Biochemist: Which surface does the binder cover? The target is a cupin domain-containing protein from Rivihabitans pingtungensis: MLESVRFAGQCVELWHWQLAPGVTYEAEPDPPGSQEMLYIISGELVLTLDGLLRPLVTGTSIAFASDQPYRFHNPGPFMLRFSKNVLLAAE
The starting nanobody is: QVQLVESGGGLVQAGDSLRLSCAASGRTDSLYAVAWFRQAPGKEREFVAAITWKGRNKYYADSVRGRFTISKDNAKNTVNLRMNSLKSEDTAIYYCAAGTRRDYDGPAFAEDYDYWGQGTQVTVSS

This is the structural model for those sequences.
């Protein structure tokens, strides 16, 4: 985690993430109402939401509801790098 | 400050299942993640799977995804690797490793782990 701030009982985080070639990250749901934004710095990320796959190439972005199970997969031969913003809803 | 003891290795046939266990003791409250690595003869150490110490998030290498499951037993401070559909390619010494660094999201690198078990041999015959 690079930075975090609090606003109106919510926490907003900024991350720089790395994921090695051929690795899958399986995430448990964040609190209800939580969201994430991704920006792909280098490599390719495959995002899986509710069984649906969405490939993201370098220079692309996405926002998604993170209060559900999701996965990040690096299908490529190089280190995947991306920035991640997390909006954690109040408990 | 953290000790790791692996168990559950052995000789099995292709298609069999095994369950490896890693018992953690000592100052485990500082841990961020526990992982399994493996090393086959003549090969470099390879990442297998990892779990965050809070027991919620998991990482898998492509070579094992769908066949292996990592989990944590909080009551016993034990991380388990259930290995199904074993192949001869899974033959290796399996190492449990634990790390404390919270600012890295790359659990696949052995350099990120501070504590290591002695290893347990898994041999899969055809």
């Amino acid at each position: 985690m690079l930075e975090s701030v609090r606003f109106a009982g919510q926490c907003v985080e900024l991350w720089h993430w790395q994921l090695a070639p051929g690795v899958t990250y399986e995430a448990e749901p964040d609190p209800p109402g939580s969201q994430e934004m991704l920006y792909i710095i280098s490599g390719e990320l495959v995002l899986t939401l509710d069984g649906l796959l969405r490939p993201l190439v370098t220079g692309t972005s996405i926002a998604f509801a993170s209060d559900q199970p999701y996965r990040f997969h690096n299908p490529g031969p190089f280190m995947l790098r991306f920035s991640k913003n997390v909006l954690l809803a109040a408990e | 400050q953290v000790q790791l003891v692996e168990s559950g290795g052995g000789l099995v046939q292709a298609g069999d299942s095994l369950r490896l266990s890693c018992a953690a003791s000592g100052r485990t409250d500082s841990l961020y993640a526990v992982a399994w690595f493996r090393q086959a003869p003549g090969k470099e150490r390879e990442f297998v799977a990892a779990i965050t110490w809070k027991g919620r998030n998991k990482y898998y290498a492509d070579s094992v995804r769908g066949r292996f499951t990592i989990s944590k037993d909080n009551a016993k401070n034990t991380v388990n690797l259930r290995m199904n559909s074993l192949k001869s390619e899974d033959t290796a010494i399996y190492y449990c490793a634990a790390g404390t660094r919270r600012d890295y999201d790359g659990p696949a690198f052995a350099e990120d782990y501070d504590y290591w078990g002695q290893g347990t041999q898994v041999t899969v015959s055809s």

Structural biologist: Numbering each chain sequentially, it covers target strands W15–L19 and G22–A27, plus nearby A20, E28, H73 and M79. Binder CDR2 and neighboring framework pair backbones with target G22, T24 and E26, while CDR3 reaches W17, A20 and M79. All structures and binding effects here are a prediction model's presumably reasonable guesses, not measurements.

Biochemist: What happens with binder edits Y59R and G106D?

Structural biologist: Y59, in CDR2, rests against target L19, V23 and Y25; G106, in CDR3, grazes Q18. Predicted binding is sharply reduced. The variant has no reliable placement, so its contacts are unknown. Charge on that hydrophobic patch may be costly, but either edit could contribute.

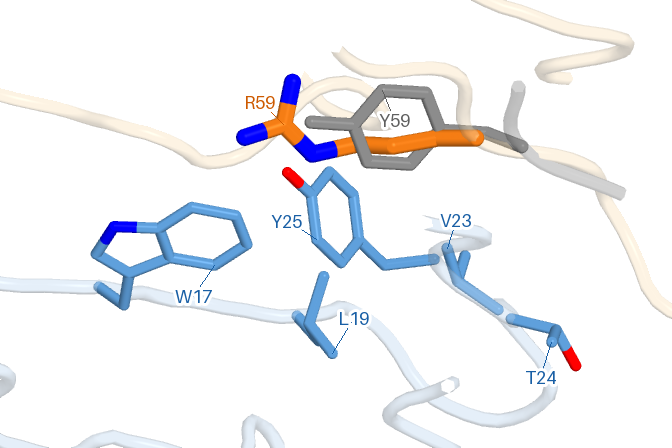
Binder Y59R near target L19, V23 and Y25, with the old side chain gray, the new orange and target residues blue. Throughout, dashed lines are the polar contacts of just the one model drawn; the text counts only contacts that most of the models share.

Biochemist: And R102G with F109H, both in CDR3?

Structural biologist: R102 skims target W15, and F109 lies against A20 and M79. The pair is computed to be unfavorable. G102 has no lasting contact, and H109 only brushes M79. Polar histidine may suit those nonpolar partners poorly, though the edits aren't separated.

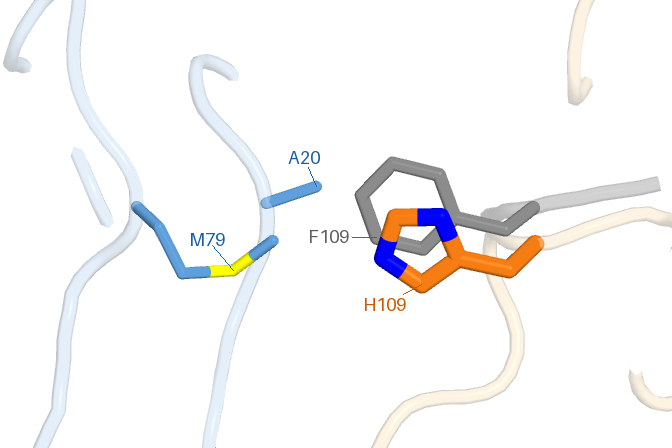
Binder F109H beside target A20 and M79.

Biochemist: What about D103V alone?

Structural biologist: This CDR3 aspartate just reaches target M1. Predicted binding is reduced. Valine makes no consistent contact, and losing so faint a touch explains little; perhaps aspartate supports the loop's shape.

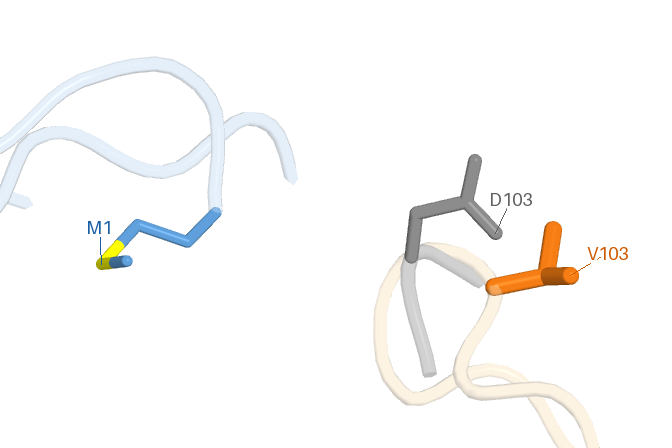
Binder D103V near target M1.

Biochemist: How about Y59I with D105Q?

Structural biologist: Y59 spans target L19, V23 and Y25, while D105, in CDR3, leans on W17. Together they are predicted to diminish binding. Q105 reaches W15 and W17, binder N57 adds contact with A27, and binder R102 gains a backbone hydrogen bond with M1. But I59 keeps only Y25, and its poorer coverage may outweigh those gains.

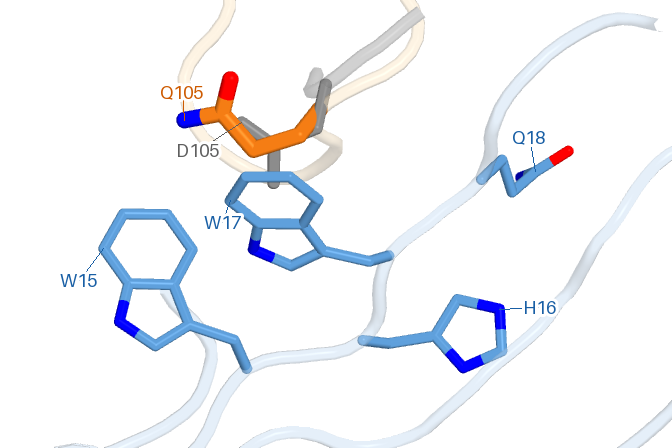
Binder D105Q by target W15 and W17.

Biochemist: What do N57H and D103A do?

Structural biologist: N57, in CDR2, sits against target Y25 and hydrogen-bonds to both it and the E28 backbone; D103 grazes M1. Predicted binding is reduced. H57 retains the Y25 interactions but drops the E28 bond, and A103 loses M1. Either could matter, since replacing D103 alone is already unfavorable in the predictions.

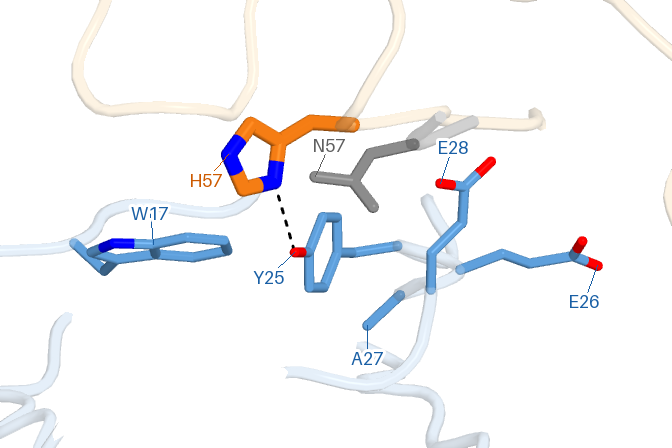
Binder N57H near target Y25 and E28.

Biochemist: And R56G with N57S?

Structural biologist: R56, also in CDR2, brushes target E28, and N57 bonds to Y25 and the E28 backbone. Predicted binding is essentially unchanged. G56 still skims E28, and serine preserves asparagine's interactions, so a small hydroxyl apparently serves. The starting sequence remains the working design.

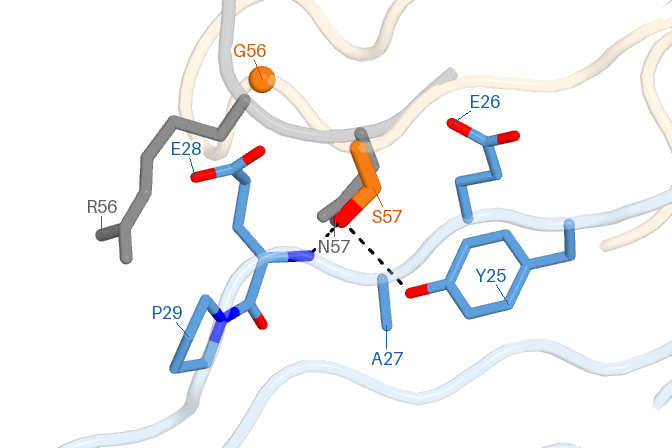
Binder N57S and R56G by target Y25 and E28.

Biochemist: Suppose R56G comes with D105N instead?

Structural biologist: R56 has that light touch on target E28, and D105 rests on W17. Predicted binding is improved, making this the working design. G56 still grazes E28, N105 brushes Q18, and binder K58 gains a salt bridge with E28. Removing the arginine may make room for that bridge, or a neutral amide may suit the tryptophan's surroundings better; neither edit is isolated.

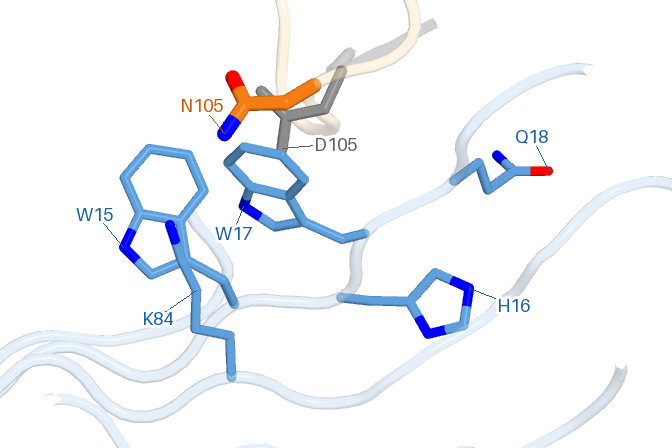
Binder D105N near target W17 and Q18.

Biochemist: What comes of Y104P and P107A in CDR3?

Structural biologist: Y104 lies against target H16, while P107 has no regular partner. The pair is predicted to boost binding, and both edits join the working design. P104 settles against W15 and W17; A107 stays clear. Proline rings pack well on aromatic faces, though moving a proline could also reshape the loop, so the credit is shared.

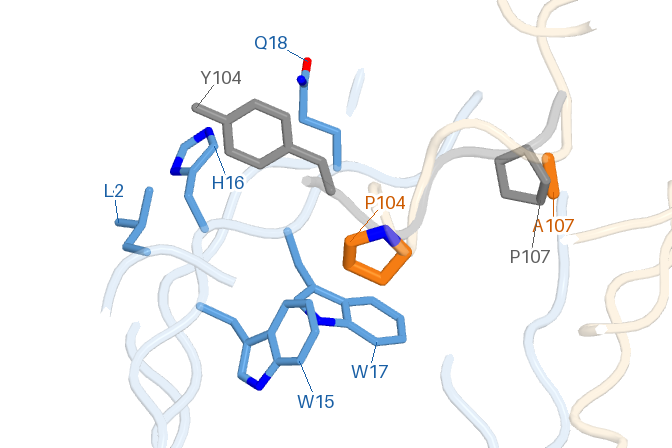
Binder Y104P and P107A, with target W15, H16 and W17.

Biochemist: What about R102G with F109L?

Structural biologist: R102 now skims target M1 and W15, and F109 covers A20 and M79. Predicted binding stays about level, so neither is kept. G102 retains the faint contacts, and L109 holds M79 alone. This hints that histidine was the earlier pair's problem and that position 109 prefers hydrophobic residues, although the background has changed.

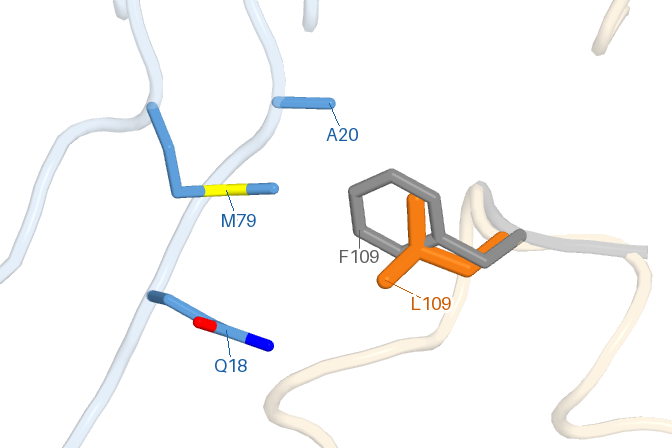
Binder F109L beside target A20 and M79.

Biochemist: And Y32F with N105S?

Structural biologist: Y32, in CDR1, has no stable target contact. N105, in the current design, rests on W17 and hydrogen-bonds to the Q18 backbone. Predicted binding is about the same, and the working design stands. F32 remains apart, and S105 simply lies against Q18, suggesting that asparagine's bond is dispensable.

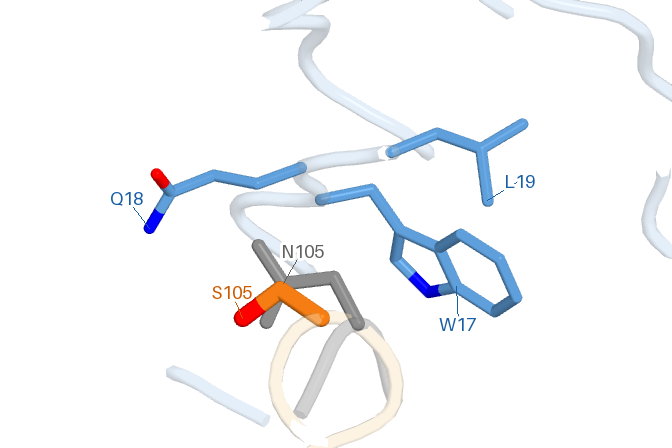
Binder N105S near target W17 and Q18.

Biochemist: How do Y59T and P104V fare?

Structural biologist: Y59 covers target L19, V23 and Y25, and P104 meets W15 and W17. The combination is computed to be unfavorable. T59 merely grazes V23, T24 and Y25, while V104 loses both tryptophans. Two patches of packing go at once, and either loss could be responsible.

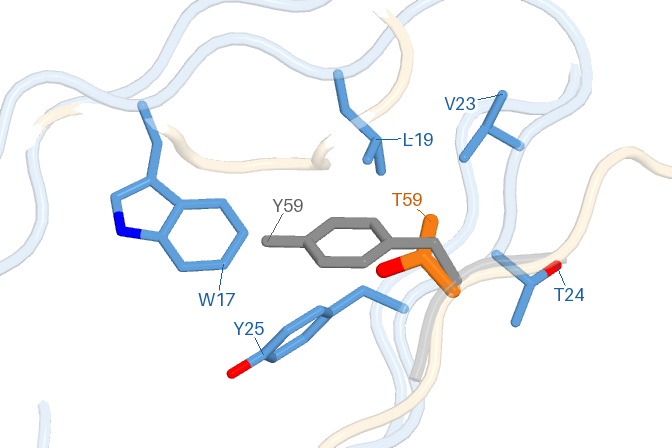
Binder Y59T by target L19, V23 and Y25.

Biochemist: What about K58R with R102F?

Structural biologist: K58, in CDR2, pairs backbones with target E26 and forms a salt bridge with E28; R102 brushes M1 and W15. Predicted binding is reduced. R58 keeps both interactions and adds a bridge to E26, while F102 has no persistent contact. The contacts don't explain this well, but extra salt bridges evidently guarantee nothing.

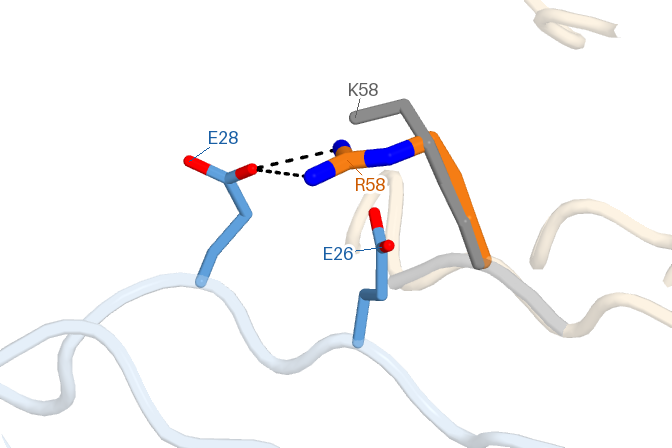
Binder K58R with target E26 and E28.

Biochemist: And A33L alone?

Structural biologist: A33, in CDR1, makes no sustained target contact. The edit is computed to be favorable and enters the working design. Leucine makes none either, so the contacts offer no explanation. It might fill space within the nanobody and steady the binding loops.

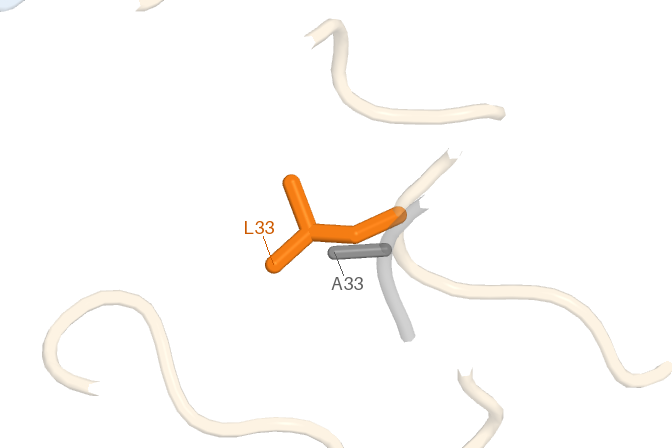
Binder A33L, with no target residue close enough to draw.

Biochemist: What does K58Y do?

Structural biologist: K58 has its backbone bond to target E26 and its bridge to E28. Predicted binding is greatly reduced. Y58 keeps the backbone bond, lies against both glutamates and hydrogen-bonds to E28. The E28 backbone also switches partners from binder N57 to G56. Losing positive charge beside two acids, along with that rearrangement, probably outweighs the added packing.

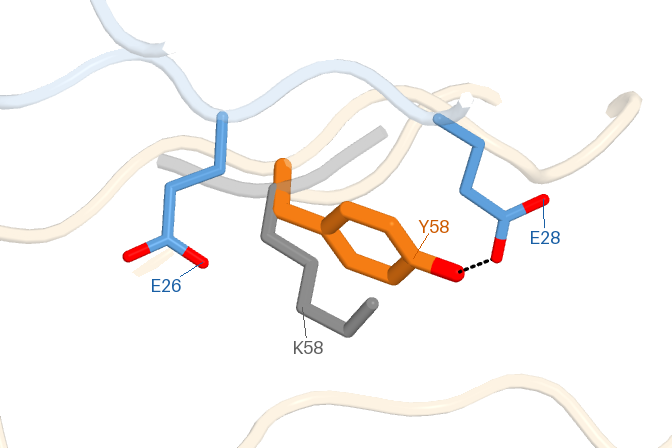
Binder K58Y beside target E26 and E28.

Biochemist: How about A108D?

Structural biologist: This CDR3 alanine lightly touches target A20 and V23. The edit is predicted to diminish binding. D108 grazes only A20, binder F47 and Y59 both lose their packing on V23, and binder D62 loses its hydrogen bond to H73. A carboxylate beside this nonpolar patch seems to disturb its neighbors.

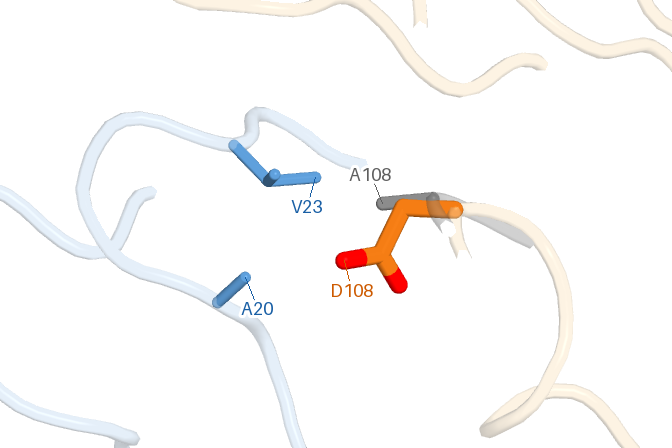
Binder A108D near target A20 and V23.

Biochemist: And Y59R by itself?

Structural biologist: Y59 still spans target L19, V23 and Y25. Predicted binding is drastically reduced, and again no dependable pose emerges. Arginine alone therefore suffices in this background. Alongside the isoleucine and threonine variants, that suggests the patch needs a broad, uncharged ring.

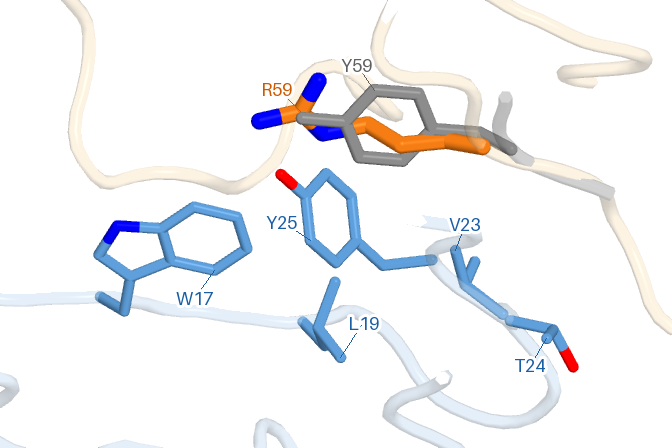
Binder Y59R by target L19, V23 and Y25.

Biochemist: What about N57Q?

Structural biologist: N57 rests on target Y25 and hydrogen-bonds to it and the E28 backbone. Predicted binding is roughly unchanged, so asparagine stays. Q57 gives up both bonds but lies against Y25, A27 and E28; wider packing may compensate.

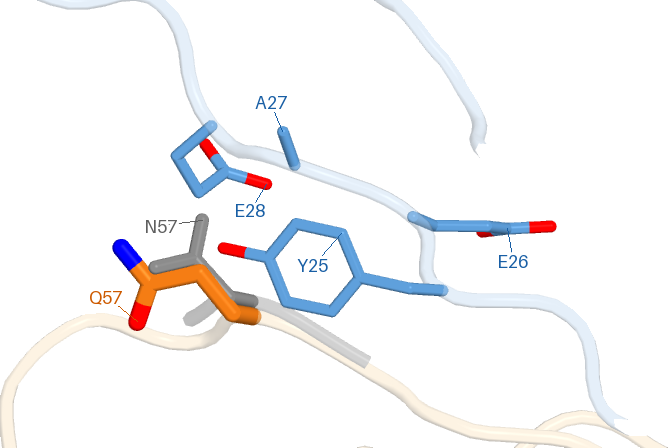
Binder N57Q with target Y25, A27 and E28.

Biochemist: Which design comes out best overall?

Structural biologist: The one carrying A33L, R56G, Y104P, D105N and P107A, with a confidently modelled interface and greatly improved predicted binding over the start: QVQLVESGGGLVQAGDSLRLSCAASGRTDSLYLVAWFRQAPGKEREFVAAITWKGGNKYYADSVRGRFTISKDNAKNTVNLRMNSLKSEDTAIYYCAAGTRRDPNGAAFAEDYDYWGQGTQVTVSS

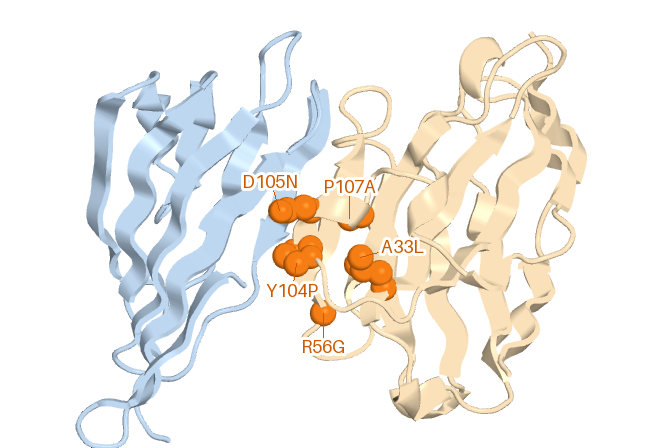
The whole final complex, with the target pale blue, the binder pale orange and side chains differing from the start as orange spheres.

Biochemist: So what does this target want from a binder?

Structural biologist: The predictions favor backbone pairing from binder K58, Y60 and D62 to target E26, T24 and G22, with binder D62 and R65 also meeting H73. They favor tyrosine at binder 59 over target L19, V23 and Y25, binder F47 against V23, and lysine at 58 facing E28. Position 57 accepts asparagine, serine or glutamine against target Y25.

In CDR3, they favor proline at 104 against target W15 and W17, a small neutral polar residue at 105, and phenylalanine or leucine at 109 on target M79, though that evidence comes from paired edits. Away from the interface, they prefer leucine to alanine at binder 33.

They argue against arginine at binder 59 and aspartate at 108 beside the hydrophobic patch, tyrosine at 58 among the glutamates, and valine at 103. Less certainly, they also disfavor smaller side chains at 59 and histidine at 109.